Side-chain swaps in a minibinder against histidinol-phosphatase

The surface this binder covers on a Planctomycetota histidinol-phosphatase is made of two helical stretches and the loops that follow them, with leucines and alanines set among charged and polar side chains. The binder has 78 residues and meets that surface with its first two helices. All structures and outcomes here are computed predictions, and none comes from an experiment.

Target sequence: MSDNQTELTARLELAREIAARAGELTLRYFQDPQLAVERKSDASPVTVADREAEQLMRAEIAAHFSSDGIIGEEFGEQPGDSSYTWVLDPIDGTKSFIHGVPLYGTLVGLTRSDEAVAGVIQMAALDESVFAATGQGAWHQRGNEPPARAQVSTQAKLAESLFCTSADTAFAERADPDGPAAYRRLAEAAGLARTWGDCYGYFLVATGRADVMVDPVFNIWDACAAKPVIEEAGGKFTDWKGEATIHHGEGVATNGRVHDQVLAVLAGR

Starting binder: KSHEEREKEAKQLVAESVDRMFSAYAEKVEKGELTETELERLAYFAALYLEGLKGFELYPALKEKFEIVLDAARKMFQ

Backbone model:
Amino acid sequence: MSDNQTELTARLELAREIAARAGELTLRYFQDPQLAVERKSDASPVTVADREAEQLMRAEIAAHFSSDGIIGEEFGEQPGDSSYTWVLDPIDGTKSFIHGVPLYGTLVGLTRSDEAVAGVIQMAALDESVFAATGQGAWHQRGNEPPARAQVSTQAKLAESLFCTSADTAFAERADPDGPAAYRRLAEAAGLARTWGDCYGYFLVATGRADVMVDPVFNIWDACAAKPVIEEAGGKFTDWKGEATIHHGEGVATNGRVHDQVLAVLAGR
Amino acid sequence: KSHEEREKEAKQLVAESVDRMFSAYAEKVEKGELTETELERLAYFAALYLEGLKGFELYPALKEKFEIVLDAARKMFQ
Repeated sequence: MSDNQTELTARLELAREIAARAGELTLRYFQDPQLAVERKSDASPVTVADREAEQLMRAEIAAHFSSDGIIGEEFGEQPGDSSYTWVLDPIDGTKSFIHGVPLYGTLVGLTRSDEAVAGVIQMAALDESVFAATGQGAWHQRGNEPPARAQVSTQAKLAESLFCTSADTAFAERADPDGPAAYRRLAEAAGLARTWGDCYGYFLVATGRADVMVDPVFNIWDACAAKPVIEEAGGKFTDWKGEATIHHGEGVATNGRVHDQVLAVLAGR
Repeated sequence: KSHEEREKEAKQLVAESVDRMFSAYAEKVEKGELTETELERLAYFAALYLEGLKGFELYPALKEKFEIVLDAARKMFQ
């Protein structure tokens, strides 16, 4: 009988390898002044780097886990025959990428029966990664050094916390609670507010260098890798009402100690 | 590096991964282990990925490998 942990470990090993290879591919295009930028129907940017990085990862998954499903930002869903689905975002933070800002990442997440169970956040331009699988802890790797245990911060006071988000203007896309008002309340309640976001905000929380990361709107490929990374680092990942899920299109990731304070502030309490 | 050199290196990385996928599927075909779902996935990937690699160094070899694997796989399901 197969061990679920053995199956998950094997998949995390490949997830780390393909995140690193996709990251290496993105570096070939990063800060290339001739890189063409296209716009999707929702006006979001995309480049050949996004598409090629996702193609690379899909080919490797197909080679090693041909029964697994795949969902990715660039090429959509390919259902599989196993309980595992890979959830890919080849470049999270494409706006950082196209402007030469090194705060983009490659996200490789895994679900088992729709529950997020493993993830890798690869910061290729910083030569760092964080990764986790349920029950195996979270780990931070710098360059070629051995991975070290990743842990969230011990900050217990929101008023002394670093709050990260992707963009304050993204809060305008949310009406209930009123998104711009929720952003303002949280920025005023926190000790420091920064837009060191997209996946890097989750990376900073998982490694104890920030205390709060909030997104008002995201897709499952933005969240799937982050949830197990945050949780295995000892933090909490929820929607804005405190439910631990990747499926509600919004997220709050914290060190756990300030989580309820953040939820109360977002709600207007 | 020039834009052309960067593009070549990036497409080489993709081509290497696609080549590994085709090699793995060729092995499954030889063992009689390829499923109908895998055949459909192979055909979809090949159609999608080979177009993006057209004109690069590995494309002729990848196209040849695809055709061999696909033809053999179709015989499994006749």

Each round makes one or more swaps in the reference, meaning the best design so far, beginning with the starting binder.

Round 1 is A10F/Y49S. Binder A10, on helix 1, rests against target L25, R28 and Y29, while Y49, on helix 2, lies against target Q55. Per the model, the pair probably lowers affinity sharply. The variant cannot be placed reliably on the target. A phenyl ring may be too large for the alanine's space, though this round alone cannot separate the two swaps.

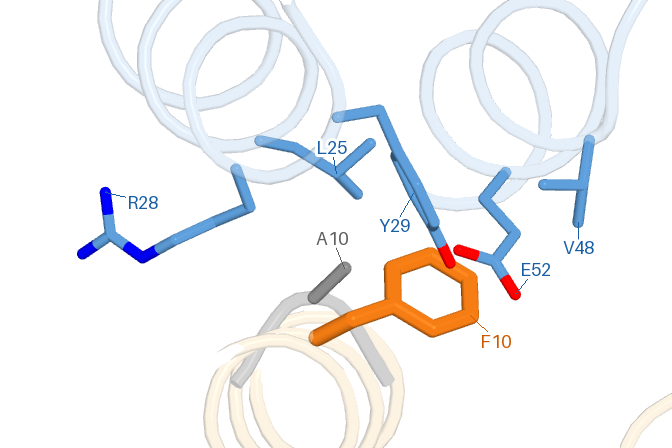
A10F laid onto the reference pose near target L25, R28, Y29 and E52, with the old side chain gray, the new one orange and target residues blue. Only one of the repeated predictions is pictured each time, with dashes for its possible hydrogen bonds; the text counts only contacts that most of the models share.

Round 2 is A24M, at a helix 1 alanine touching target A63. The predicted effect on binding is neutral, so the reference stays. Methionine touches the same residue, suggesting there is room here but little to gain. Elsewhere, binder Y49 picks up hydrogen bonds to the target backbone, while Y25 and F45 lose some packing.

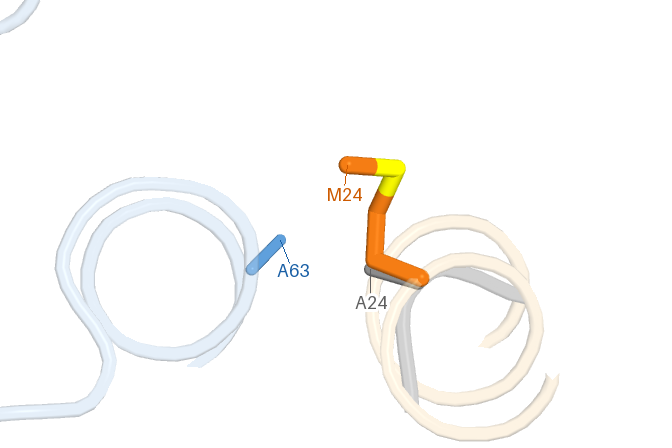
A24M beside target A63.

Round 3 is K11E/S17N, both on helix 1. K11 forms a salt bridge with target E52, and S17 hydrogen bonds to target R21 and E60 while touching L56. Compared with the reference, the variant shows a large loss of predicted affinity. E11 puts a negative charge beside E52, and N17 keeps the bond to R21 but loses the one to E60. Binder L13 also loses its backbone bond to R21. Charge repulsion and disturbed hydrogen bonding could both contribute.

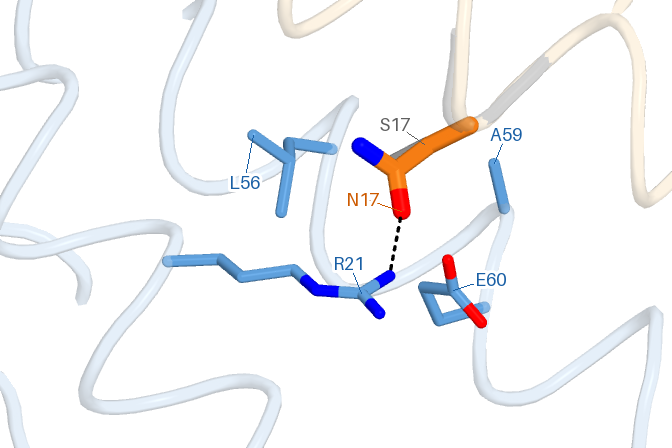
S17N among target R21, L56, A59 and E60.

Round 4 is V18K, at a helix 1 valine that only grazes target A59. This binder is predicted to underperform the reference. Lysine grazes A59 too, so the contacts do not explain the loss.

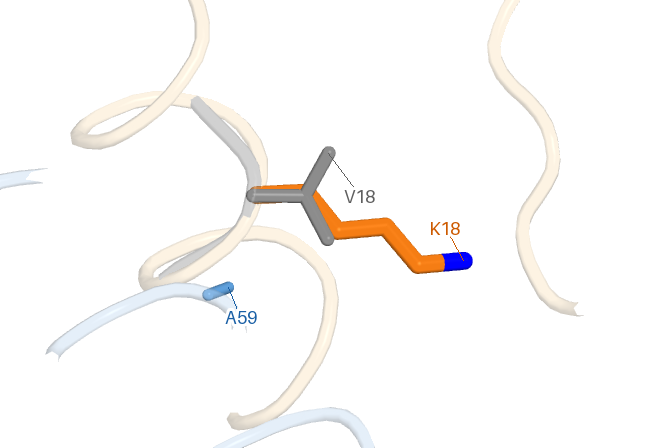
V18K near target A59.

Round 5 is V14P/Y49S. V14, on helix 1, sits against target E52, and Y49 against target Q55. The model says these swaps probably weaken binding greatly. P14 contacts target L25 and L56, S49 hardly reaches Q55, and binder R6 and E9 lose contacts with target R28. Proline lacks the backbone NH that a helix needs and may distort helix 1, but removing the tyrosine ring could also matter.

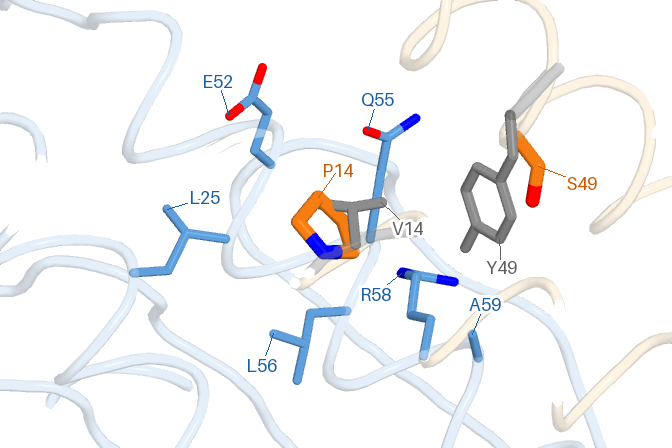
V14P/Y49S with target L25, E52, Q55 and L56.

Round 6 is L48M, at a helix 2 leucine lying against target F75. Judged against the reference, the computed effect is neutral, and the swap is not kept. Methionine retains F75 and also reaches target Q55 and R58, while binder F45 loses its contact with R58. This may simply trade one piece of packing for another.

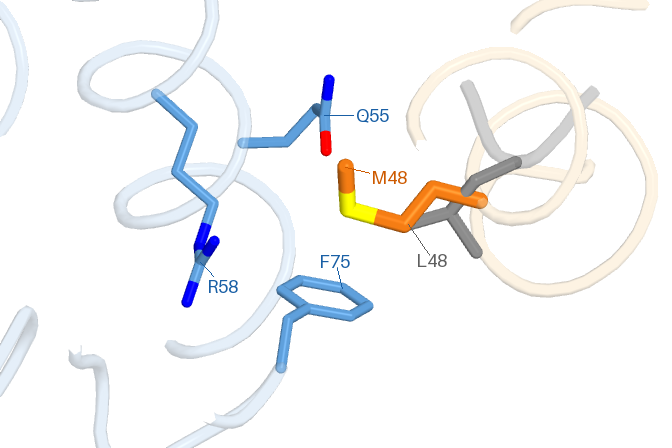
L48M with target Q55, R58 and F75.

Round 7 is E7D/K28E, both on helix 1. E7 lightly brushes target Y29, and K28 does the same to target S66. The binder carrying both shows a loss of modelled affinity. D7 hydrogen bonds to Y29 but sits near the like charge of target E52. E28 has no lasting target contact, and binder Y25 comes away from S66. Repulsion or lost packing may outweigh the new bond, and neither swap can be singled out.

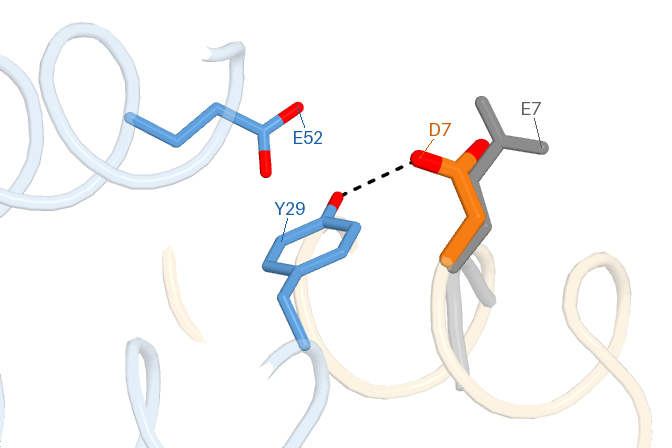
E7D near target Y29 and E52.

Round 8 is A10L, at the alanine nestled against target L25, R28 and Y29. The variant is predicted to fall far short of the reference. Leucine touches the same residues, but binder R6 loses its hydrogen bonds to the backbone of target R28 and F30, and binder H3 loses packing against target D32. The larger side chain probably wedges the start of helix 1 away from the target.

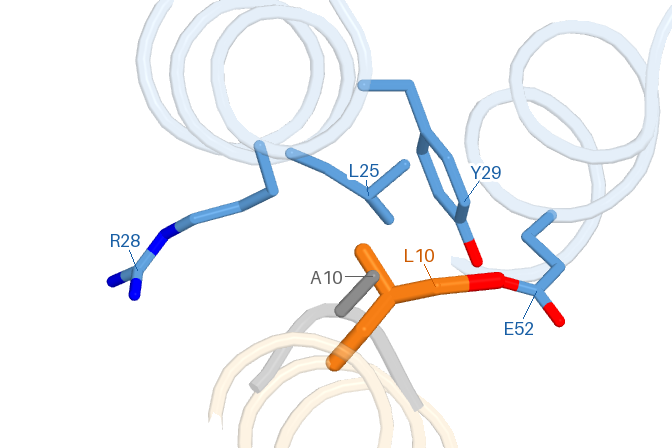
A10L among target L25, R28, Y29 and E52.

Round 9 is R6D/Y49W. R6, on helix 1, bonds to the backbone of target R28 and F30 and lies against R28 and D32, while Y49 touches target Q55. Per the model, the pair probably leaves affinity about where it is, and the reference stands. D6 keeps only the packing against R28, and W49 scarcely meets Q55. The arginine's bonds seem dispensable, unless the two swaps offset each other.

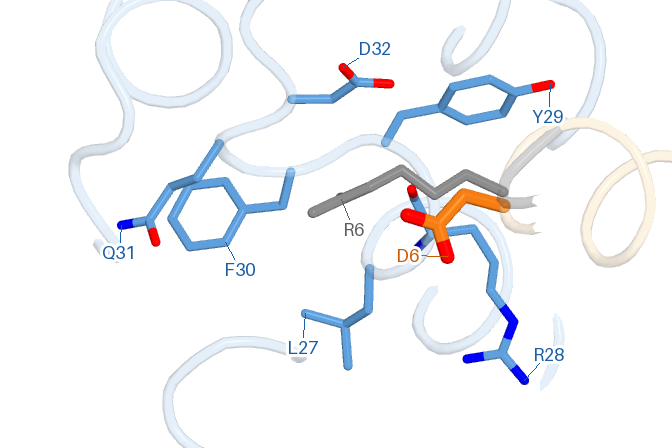
R6D alongside target R28, F30 and D32.

Round 10 is H3N/A10S. H3, early in helix 1, hydrogen bonds to target D32 and touches Q34, and A10 sits against target L25, R28 and Y29. The expected effect on binding is neutral, and neither swap is carried forward. N3 keeps only Q34, while S10 touches Y29 and hydrogen bonds to it. Bonds from other binder residues to target F30 and R21 drop out. Serine is probably small enough to fit, and its new bond may offset those losses.

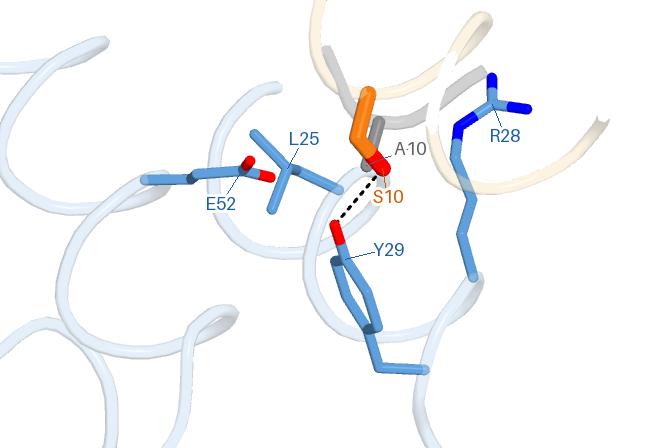
A10S with target L25, R28, Y29 and E52.

Round 11 is A10F alone, again replacing the methyl group that meets target L25, R28 and Y29. Relative to the reference, predicted affinity falls steeply. Once more the model finds no dependable binding arrangement. Phenylalanine is thus enough to produce a loss like that of round 1 without Y49S, most likely through crowding.

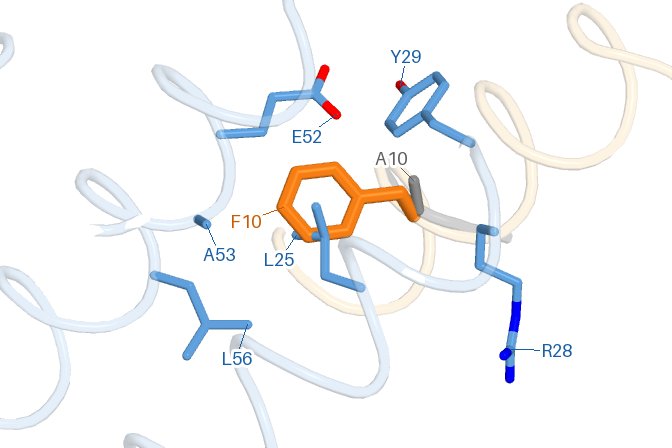
A10F laid onto the reference pose among target L25, R28, Y29, E52, A53 and L56.

Round 12 is A10I, at the same contact with target L25, R28 and Y29. This binder is computed to trail the reference by a wide margin. Isoleucine keeps those neighbours and adds target E52, but binder R6, E9 and L13 lose contacts with target F30, R28 and R21, respectively. As with leucine, added bulk appears to unseat the surrounding helix.

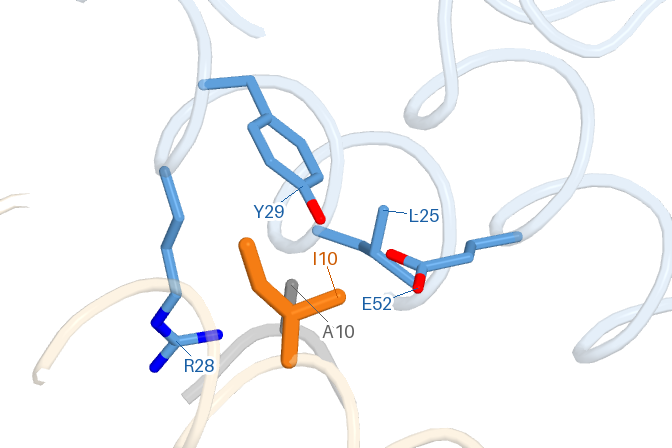
A10I beside target L25, R28, Y29 and E52.

Round 13 is S17D, at the serine that bonds to both target R21 and E60. According to the model, the swap probably cuts affinity severely. No trustworthy pose emerges, so there are no new contacts to read. A carboxylate beside E60 would probably be repelled, and aspartate cannot donate a hydrogen bond as serine does. The asparagine in round 3 also loses that bond to E60.

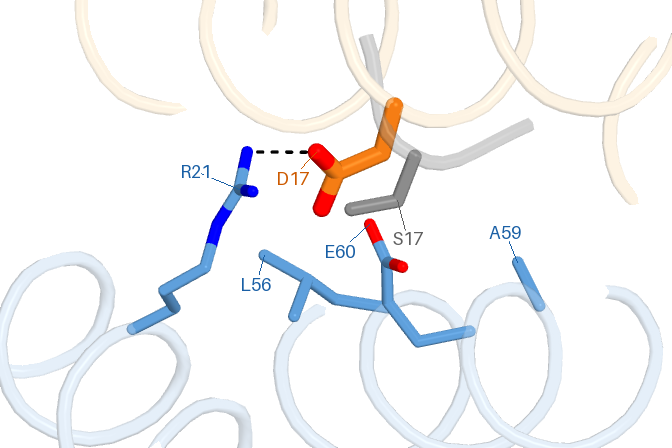
S17D with target R21, L56, A59 and E60.

Round 14 is K28Q, at the helix 1 lysine that just reaches target S66. The predicted effect is an improvement, and this variant becomes the reference. Glutamine also makes only glancing contact with S66. Binder E38 moves its hydrogen bond from target S66 to S67, nearing the like charge of D81, while binder Y49 gains packing against target R58 and Y25 loses it against S66. These mixed shifts do not clearly explain the gain.

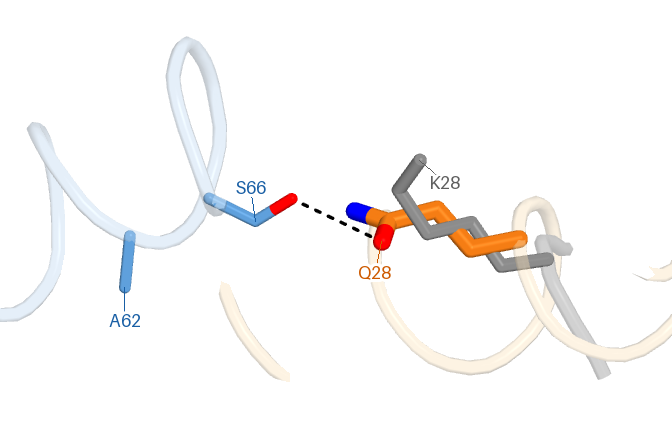
K28Q near target A62 and S66.

Round 15 is R41N/F45W, both on helix 2. In the current reference, R41 skims target P79, G80 and D81, and F45 rests on target Q78. The binder carrying the pair shows a gain in predicted affinity and becomes the reference, with K28Q retained. N41 lies against Q78 and hydrogen bonds to the backbone of P79, while W45 spreads across target F75, E77, Q78 and P79. Binder T35 also gains a bond to D81. The broad indole and short amide plausibly fit this loop more closely, though their separate contributions are unknown.

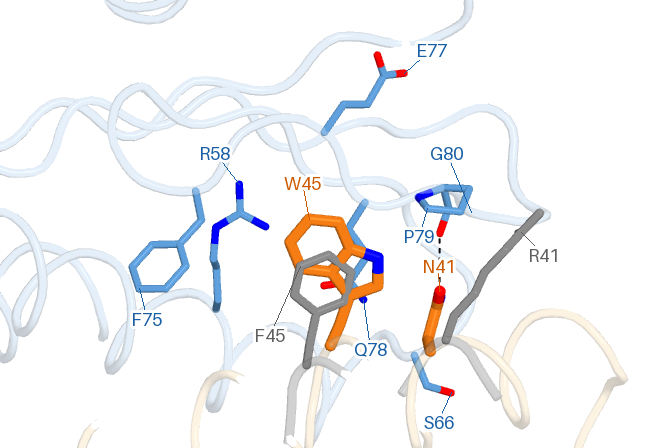
R41N/F45W along target F75, E77, Q78, P79 and G80.

Round 16 is H3R, at the histidine that bonds to target D32 and touches Q34. The variant is predicted to match the reference and is not kept. Arginine touches both residues without the hydrogen bond, and binder R6 loses contacts with target F30 and D32. Together with round 10, this suggests that position 3 is fairly permissive.

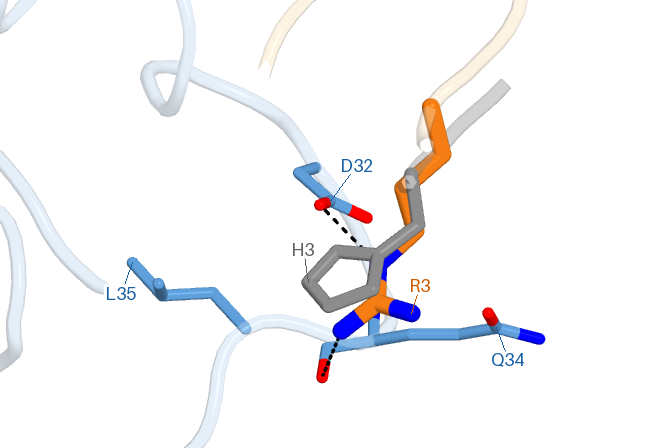
H3R beside target D32, Q34 and L35.

The best design overall carries K28Q/R41N/F45W. It is predicted to bind far better than the start, and its interface is modelled with confidence.

Final binder: KSHEEREKEAKQLVAESVDRMFSAYAEQVEKGELTETELENLAYWAALYLEGLKGFELYPALKEKFEIVLDAARKMFQ

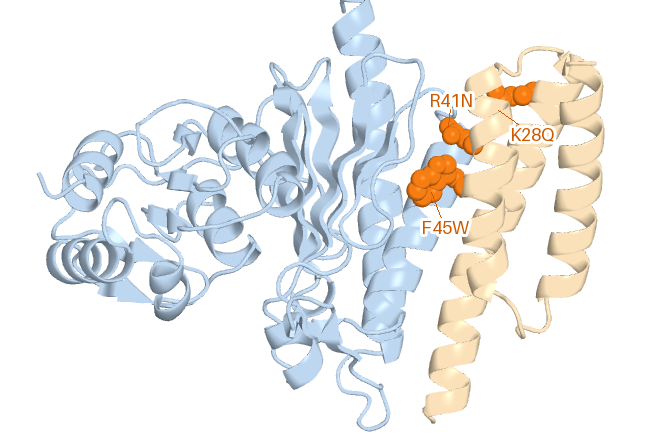
The whole final complex, with the target pale blue, the binder pale orange and the K28Q/R41N/F45W side chains as orange spheres.

For this target, the predictions favor a binder whose first helix sits close to the surface. Position 10 needs a small side chain against target L25, R28 and Y29: alanine fits and serine appears tolerated, whereas leucine, isoleucine and phenylalanine each cost heavily. Position 17 favors serine, bonded to target E60, over aspartate. Valine at 18 is preferred to lysine. Paired swaps also argue, less directly, for keeping K11 opposite target E52, avoiding proline at 14 and avoiding the combination E7D/K28E.

Farther along, the predictions favor neutral glutamine at binder position 28, which hydrogen bonds to target S66 in the final model. On helix 2 they favor asparagine at 41 together with tryptophan at 45, offering a backbone hydrogen bond and a broad aromatic face to the target loop from F75 to P79. Binder positions 3, 6, 24 and 48 accept the swaps tried with little predicted change, so a contact seen in a model is not always one that binding depends on.